The target is a bacterial SET domain-containing protein-lysine N-methyltransferase. The site is an exposed strand edge with neighbouring loops and a short helix, and the binder is a 64-residue minibinder.

Target sequence: MREHSTFGRGVFAAESILAGEAIAMFDGEFYEEGDPDYPWEVDDYVLQFAEDRWRDSKGIARVLNHSCQPNIGIRNAFRLIAMRDIAPDEELCYDYAMAEDGQWQLDCQCGSPNCRGRMAGFAALPESVRESYQGFISHWLVEKYQLDSTWSGGPVDI

Starting binder: MKLEKLILVLENGEVVPVINAIKDDEEASIMALDKDGKIVDVLAPKEDVDEIIELAKEKGLLKR

Modelled complex:
């Protein structure tokens, strides 16, 4: 089980960020299922973007914390977008279920008012929570669950 | 190129201002700043470094 620290690690807005603005990108090396070079020592930081593919991001996105009440979401696969206006000093968090799926469960200590108590993949999200994330879900999950294109949002102008 | 000024808080409690640069929806680069706003580290393609610096100066994110 991997803990997410709210006091010793995090990414925060330095200035106001407007809804729709791109904040960060998942970048870095790509890995497929069974890849012998997969970086197991940093598995907790690796982003899922397909049923059998992962990306080891090297930038700011790598260290973003989970929240059950997120203020950023995913556009397409690798782009992190402000879901609403964000004030200076707010922590930037996305819901890991926006990109991850599978049969895993971890305790959640995000502290939000609507905290679900558990972090898990997309399949475990309550329907109302999934609907609230429309426009911010990773493309591979839209394809996997046959959702329409509004769930992944359109191209984001930078 | 889009720039965002962010704050990293590290596991040891250190607070690091950064400029995060996003190019063409494909690449992200990062410049870490000291407390005076001067660049102390850059993780960016070499050919993009000058563009990032100039745009950050135009936006008032760096000391001139």
């Amino acid at each position: 089980m991997r803990e997410h620290s709210t006091f010793g690690r995090g990414v925060f807005a330095a200035e106001s960020i407007l809804a729709g603005e791109a904040i960060a990108m998942f970048d870095g090396e790509f890995y497929e299922e069974g890849d012998p070079d997969y970086p197991w020592e940093v598995d907790d930081y690796v982003l899922q973007f397909a049923e059998d593919r992962w990306r080891d991001s090297k930038g700011i996105a790598r260290v973003l914390n989970h929240s059950c009440q997120p203020n950023i979401g995913i556009r397409n696969a690798f782009r992190l977008i402000a879901m609403r206006d964000i004030a200076p000093d707010e922590e930037l968090c996305y819901d890991y279920a926006m990109a991850e799926d599978g049969q895993w469960q971890l305790d959640c200590q995000c502290g939000s008012p609507n905290c679900r108590g558990r972090m898990a993949g997309f399949a475990a999200l309550p329907e109302s929570v999934r609907e609230s994330y429309q426009g911010f879900i990773s493309h591979w999950l839209v394809e996997k669950y046959q959702l329409d294109s509004t769930w992944s949002g359109g191209p984001v102008d930078i | 190129m889009k720039l965002e000024k962010l704050i990293l808080v590290l596991e040891n409690g250190e607070v690091v201002p950064v400029i995060n640069a996003i190019k063409d929806d494909e690449e992200a680069s990062i410049m870490a700043l000291d407390k005076d706003g001067k660049i102390v580290d850059v993780l960016a393609p070499k050919e993009d470094v000058d563009e990032i610096i100039e745009l950050a100066k135009e936006k008032g994110l760096l000391k001139r």

All structures and changes in binding described here are computed, and none has been measured. At the outset, the binder's first strand pairs with the target's backbone at Gly10, Phe12 and Ala14. The starting binder is the initial working design.

## Design 1

Against the target, lysine 5 to methionine with asparagine 20 to leucine makes for a far worse predicted binder. No reliable pose emerges, and the replacements are dropped. Binder Lys5 pairs through its backbone with target Ala14, which methionine could also do. Leucine, however, cannot reproduce the hydrogen bond from binder Asn20 to the backbone of target Ile23, a possible cause.

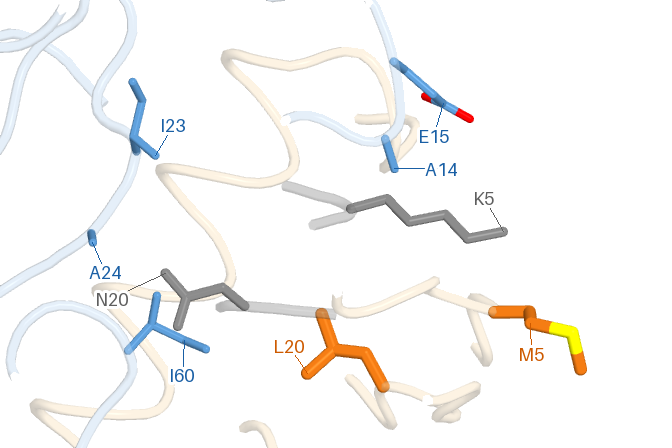
Lysine 5 to methionine and asparagine 20 to leucine, overlaid on the earlier pose near target Ala14, Ile23 and Ile60, with old side chains gray, new ones orange and target residues blue. Each close-up shows one of several predicted models, with close polar atoms joined by dashes; only those that persist from model to model count as bonds in the text.

## Design 2

Combining lysine 2 to valine, glutamate 11 to tyrosine, aspartate 25 to glutamate and leucine 43 to tryptophan greatly weakens predicted binding. Valine forfeits the salt bridge from binder Lys2 to target Glu21, and tyrosine removes an acid beside target Arg9. Either could matter, but the new pose is too uncertain to tell.

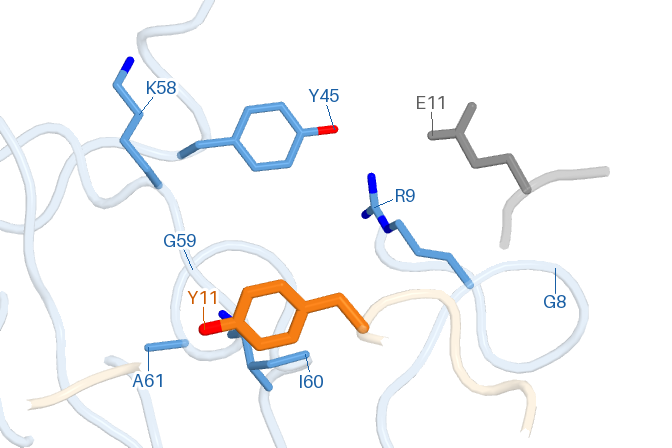
Glutamate 11 to tyrosine, overlaid near target Gly8, Arg9 and Tyr45.

## Design 3

Consider glutamate 4 to tryptophan, glutamate 11 to lysine, isoleucine 22 to methionine and alanine 28 to isoleucine. Relative to the working design, predicted affinity is sharply lowered, and the binder finds no definite placement. Lysine could be repelled by target Arg9, while methionine reshapes a side chain that rests against target Ala22, Ala24 and Met25.

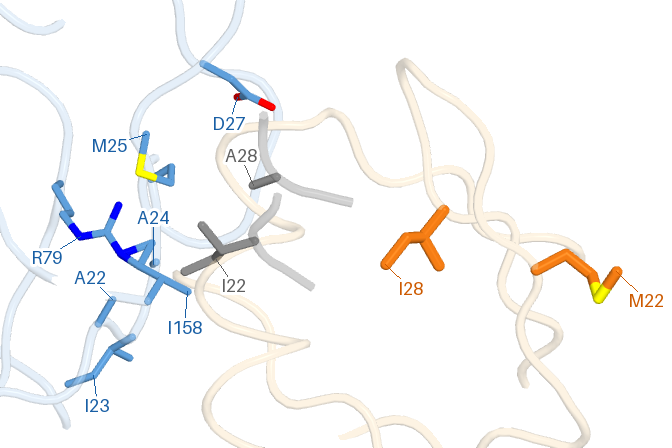
Isoleucine 22 to methionine and alanine 28 to isoleucine, overlaid near target Ala24, Met25 and Asp27.

## Design 4

The variant with alanine 28 to valine and leucine 61 to serine shows much poorer predicted binding, with an unresolved pose. Binder Ala28 only grazes target Met25 and Asp27, and binder Leu61 only grazes target Glu15. Such light contacts do not explain the loss.

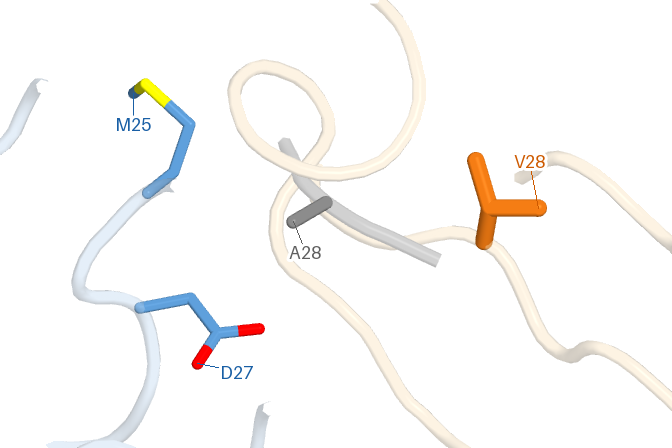
Alanine 28 to valine, overlaid near target Met25 and Asp27.

## Design 5

The variant with leucine 10 to arginine, asparagine 12 to aspartate, asparagine 20 to aspartate and glutamate 26 to methionine should bind far less tightly than the working design, by prediction. Its pose is uncertain. Of the replaced binder residues, only Asn20 has substantial contacts. Aspartate keeps its shape but cannot donate a hydrogen bond to the backbone of target Ile23, which may contribute.

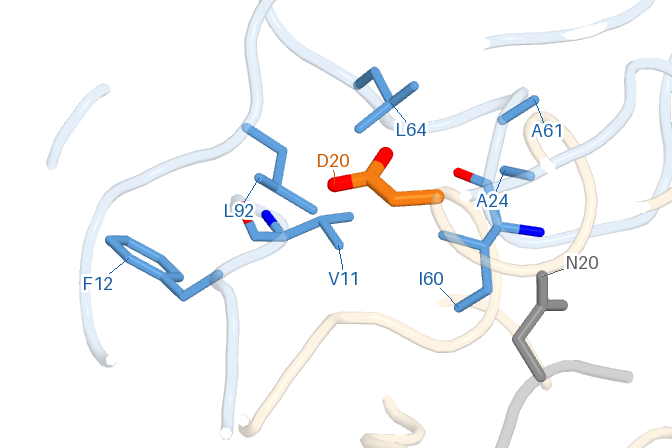
Asparagine 20 to aspartate, overlaid near target Val11, Ala24 and Ile60.

## Design 6

Glutamate 11 to histidine with alanine 28 to glycine makes for a far worse predicted binder, lacking a dependable pose. Histidine gives up the negative charge next to target Arg9, and glycine may loosen the binder's third strand. The two effects cannot be separated.

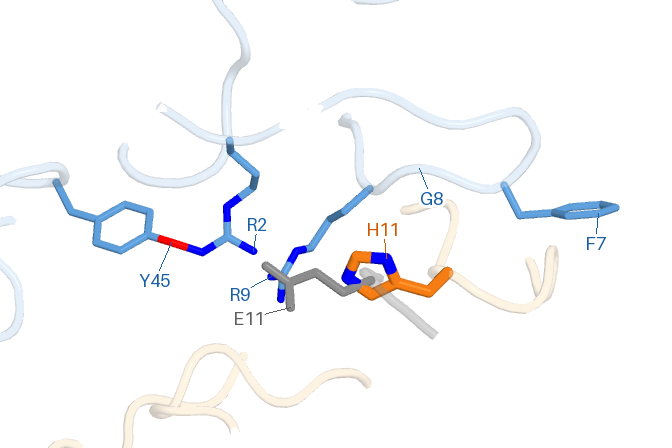
Glutamate 11 to histidine, near target Phe7, Gly8 and Arg9.

## Design 7

Together, isoleucine 7 to tyrosine, leucine 8 to phenylalanine, asparagine 20 to isoleucine and isoleucine 22 to glutamine greatly weaken predicted binding, leaving the pose in doubt. Binder Ile7 and Leu8 lie against target Ala14 and Ile60 respectively, where aromatic rings may fit poorly. The other replacements remove the hydrogen-bonding amide at binder position 20 and make the hydrophobic position 22 polar.

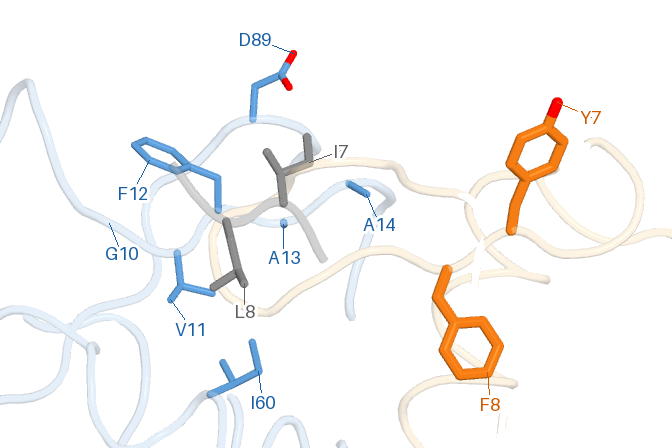
Isoleucine 7 to tyrosine and leucine 8 to phenylalanine, overlaid near target Phe12, Ala14 and Ile60.

## Design 8

Consider leucine 6 to methionine, isoleucine 7 to threonine, isoleucine 22 to phenylalanine and alanine 28 to tyrosine. Predicted affinity falls steeply, and no trustworthy pose remains. Binder Leu6 sits against target Val11, Ile23 and Ile60, and a more flexible methionine may fill that space less well. The two new rings could also crowd target Met25.

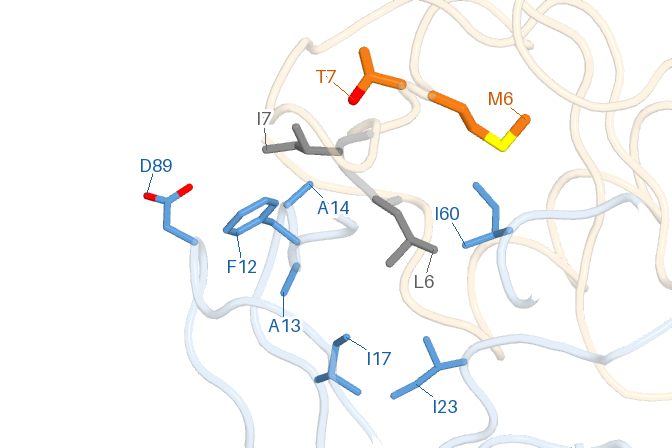
Leucine 6 to methionine and isoleucine 7 to threonine, overlaid near target Phe12, Ala14 and Ile23.

## Design 9

The variant with leucine 6 to asparagine, valine 9 to isoleucine, asparagine 20 to histidine and leucine 61 to glutamine shows far poorer computed binding and no settled pose. Asparagine brings a polar group to the hydrophobic patch around target Val11. Histidine can donate a hydrogen bond, but perhaps not with the geometry that binder Asn20 offers target Ile23.

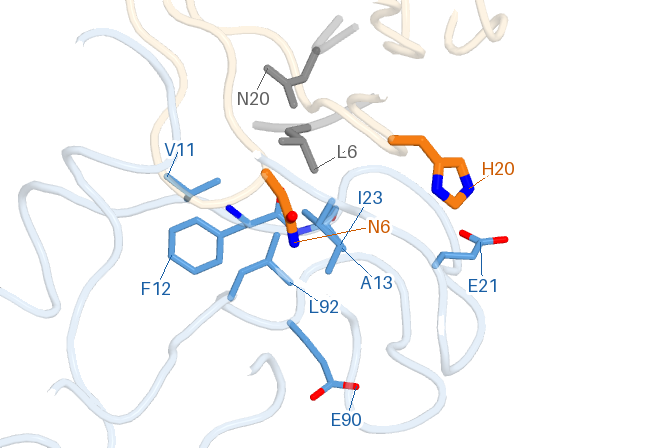
Leucine 6 to asparagine and asparagine 20 to histidine, overlaid near target Val11, Phe12 and Ile23.

## Design 10

The variant with lysine 5 to tyrosine, leucine 10 to glutamine, glutamate 11 to histidine and isoleucine 22 to tryptophan is expected to bind much less tightly. Its placement is unreliable. Tryptophan may not fit where binder Ile22 meets target Ala22, Ala24 and Met25, and the acid beside target Arg9 is again missing.

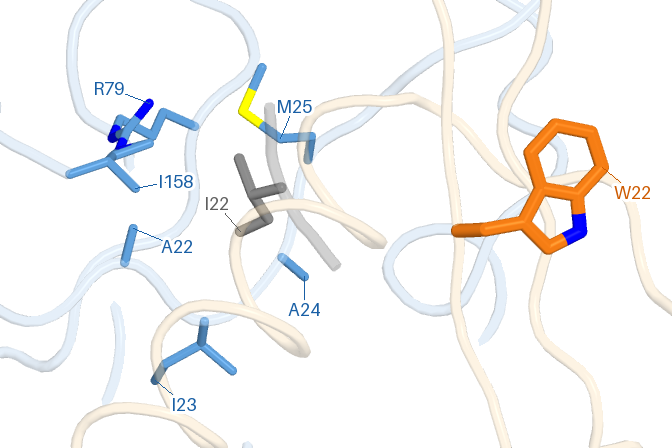
Isoleucine 22 to tryptophan, overlaid near target Ala22, Ala24 and Met25.

## Design 11

Lysine 5 to arginine, asparagine 20 to aspartate, alanine 28 to serine and leucine 43 to valine make for a far worse predicted binder with no clear pose. Arginine preserves the charge near target Ala14, and binder positions 28 and 43 are only lightly engaged. The lost hydrogen-bond donor for target Ile23 is a plausible, unproven cause.

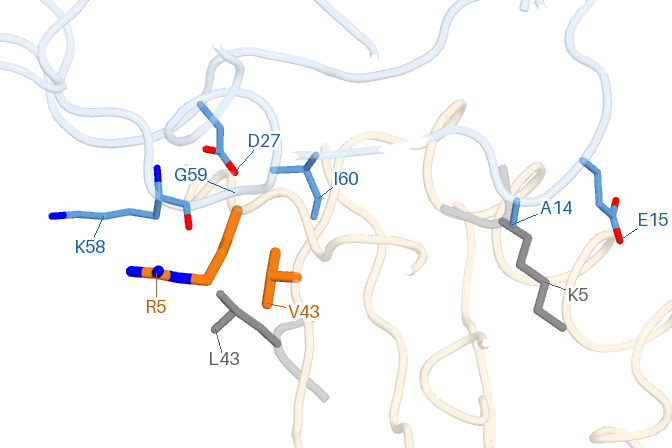
Lysine 5 to arginine and leucine 43 to valine, overlaid near target Ala14, Glu15 and Lys58.

## Design 12

Aspartate 25 to serine with leucine 61 to lysine greatly weakens predicted binding, and the pose becomes indeterminate. Serine cannot keep the salt bridge from binder Asp25 to target Arg79. Binder Leu61 hardly meets the target, so any effect there might act through the binder's own fold.

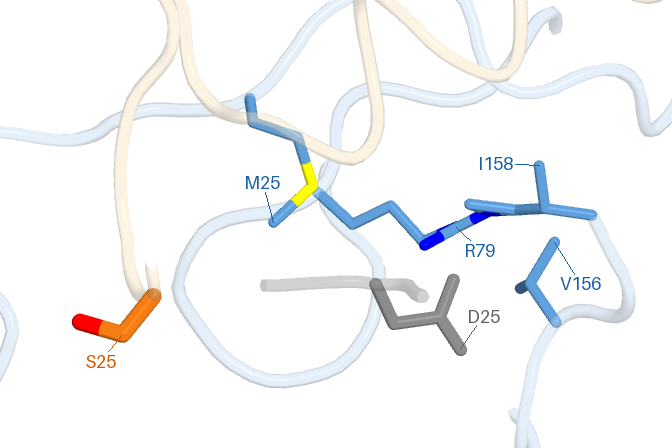
Aspartate 25 to serine, overlaid near target Met25 and Arg79.

## Design 13

Consider valine 9 to isoleucine with isoleucine 22 to alanine. Predicted affinity is much lower, without a credible pose. Binder Val9 pairs with target Gly10 and leans on target Phe12, and isoleucine is a modest enlargement. Alanine removes most of the side chain covering target Ala22, Ala24 and Met25, which seems the likelier cause.

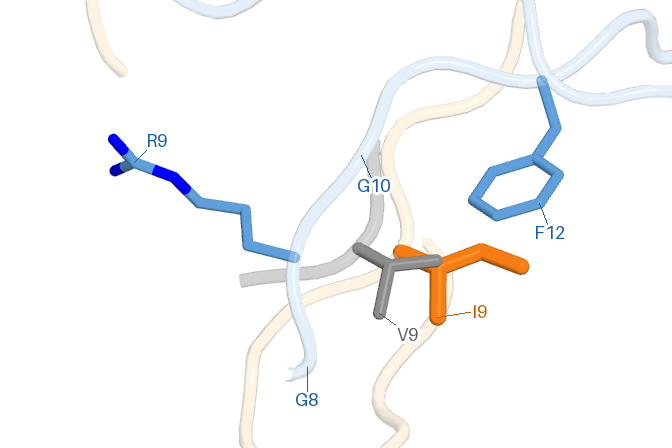
Valine 9 to isoleucine, near target Gly10 and Phe12.

## Design 14

The variant with glutamate 4 to arginine and glutamate 26 to glycine shows better predicted binding and becomes the working design. Binder Glu4 placed a negative charge close to target Glu21. Arginine instead forms salt bridges with target Glu15 and Glu21, lies along target Ile17 and hydrogen-bonds to the backbone of target Ala22. Turning repulsion into attraction probably helps, although binder Gly26, which only skims the surface near target Met25, may contribute.

Target Arg79 exchanges its salt bridge with binder Asp25 for a hydrogen bond to the backbone of binder Asp24, so that bridge is dispensable here. Binder Leu6 loses contact with target Ile23.

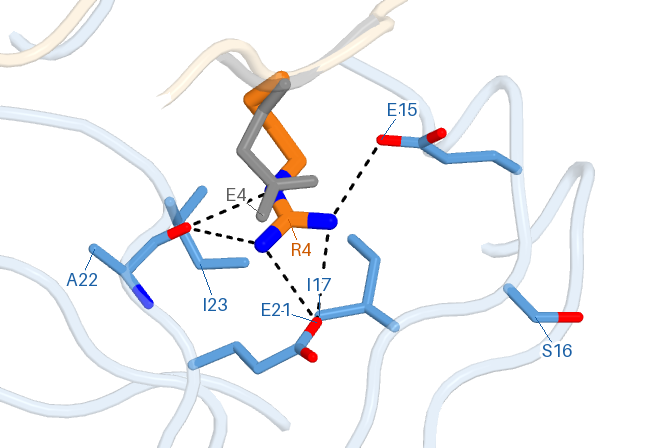
Glutamate 4 to arginine, near target Glu15, Ile17, Glu21 and Ala22.

## Design 15

The variant with aspartate 24 to arginine and isoleucine 30 to leucine is expected to bind far less tightly than the working design. Its pose is uncertain, and both replacements are discarded. Arginine may be repelled by target Arg79, and leucine may not match the fit of binder Ile30 against target Gly59 and Ile60.

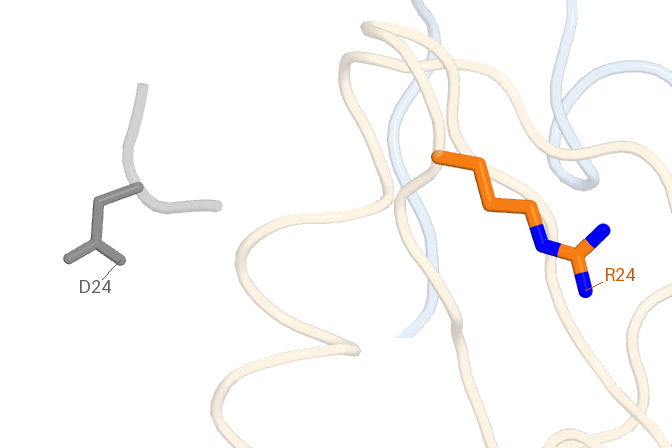
Aspartate 24 to arginine, overlaid on the earlier pose, with no target residue close enough to draw.

## Design 16

Alanine 28 to threonine with alanine 32 to isoleucine makes for a better predicted binder, and both are carried forward. Threonine keeps the alanine's contact with target Met25 and adds side-chain and backbone hydrogen bonds to target Asp27. Its combination of methyl and hydroxyl may suit this mixed surface. Valine and serine each offer only part of that, though their designs had other replacements and a different background. Binder position 32 makes no lasting target contact, but an indirect effect is possible.

The predicted gain comes despite lost bonds from binder Arg4, Lys5 and Asp24 to target Glu15, Ala14 and Arg79 respectively.

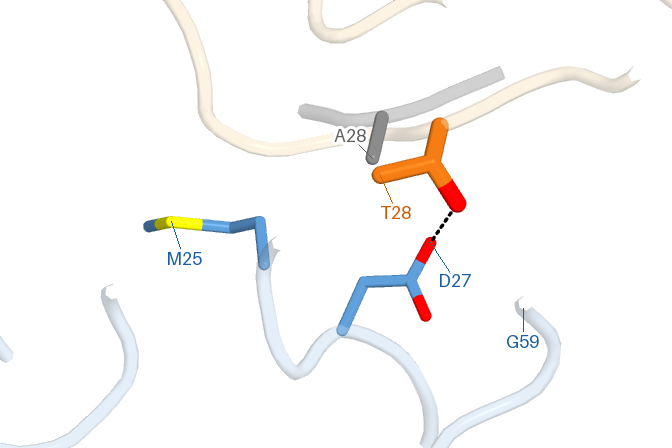
Alanine 28 to threonine, near target Met25 and Asp27.

## Design 17

Proline 17 to asparagine, alanine 44 to proline, glutamate 47 to lysine and leucine 55 to lysine together strengthen predicted binding, and all enter the working design. None of the old residues holds a steady target contact, and among the new ones only binder Lys47 brushes target Lys58 and Gly59. The effect may therefore be indirect. Binder Arg4 regains its salt bridge with target Glu15, and the backbone of binder Lys5 bonds to target Ala14 and Glu15. Binder Thr28 retains only its side-chain hydrogen bond to target Asp27.

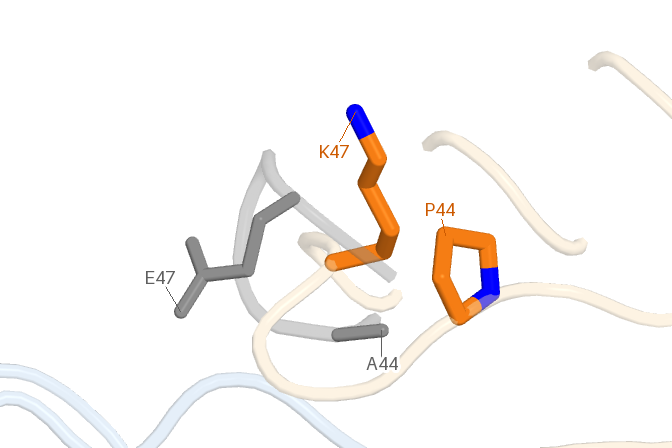
Glutamate 47 to lysine and alanine 44 to proline, with the earlier binder overlaid on the new pose and no target residue close enough to draw.

## Design 18

Consider serine 29 to glutamate with lysine 47 to glutamate. Predicted affinity is lowered, and the working design stands. Binder position 29 has no persistent target contact in either form, and position 47 only grazes target Lys58 and Gly59 with either charge. The contacts do not account for the decline.

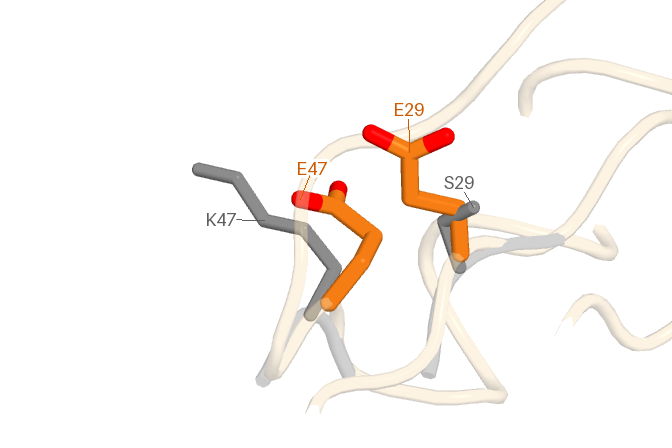
Lysine 47 to glutamate and serine 29 to glutamate, with no target residue close enough to draw.

## The final binder and the target's preferences

Design 17 is the best overall and includes the replacements from designs 14 and 16. It is predicted to bind far better than the starting binder, and its interface is modelled with confidence.

Final binder: MKLRKLILVLENGEVVNVINAIKDDGETSIMILDKDGKIVDVLPPKKDVDEIIEKAKEKGLLKR

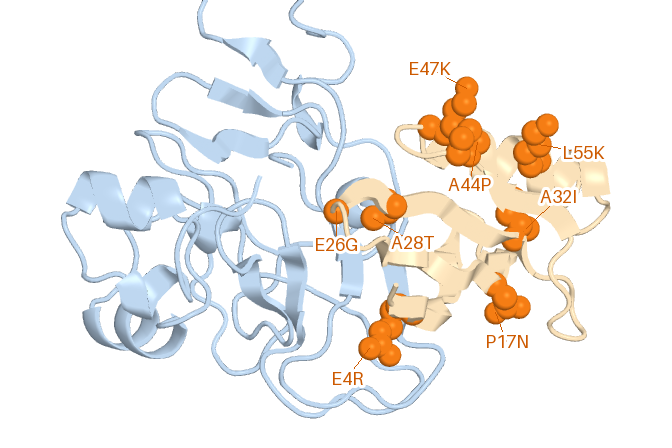
The final complex, with the target pale blue, the binder pale orange and side chains that differ from the start shown as orange spheres.

The predictions favor a binder whose first strand pairs, through positions 5, 7 and 9, with target Ala14, Phe12 and Gly10. Aliphatic side chains supply the packing: binder Leu6 against target Val11, Ile7 and Val9 against target Phe12, Leu8 against target Val63, Ile22 against target Ala22, Ala24 and Met25, and Ile30 against target Ile60.

Around this core, they favor arginine at binder position 4 for target Glu15 and Glu21, asparagine at 20 for the backbone of target Ile23, and threonine at 28 for target Met25 and Asp27. In the final model, binder Glu11 and Asp50 form salt bridges with target Arg9, binder Asp48 forms one with target Arg62, and binder Val49 pairs with the backbone of target Lys58.

The predictions argue against an acid at binder position 4, removing the acid at 11, replacing Asn20, and changing the size or polarity of Ile22. Because every design combines several replacements, these preferences are inferences, and none is established for a single position alone.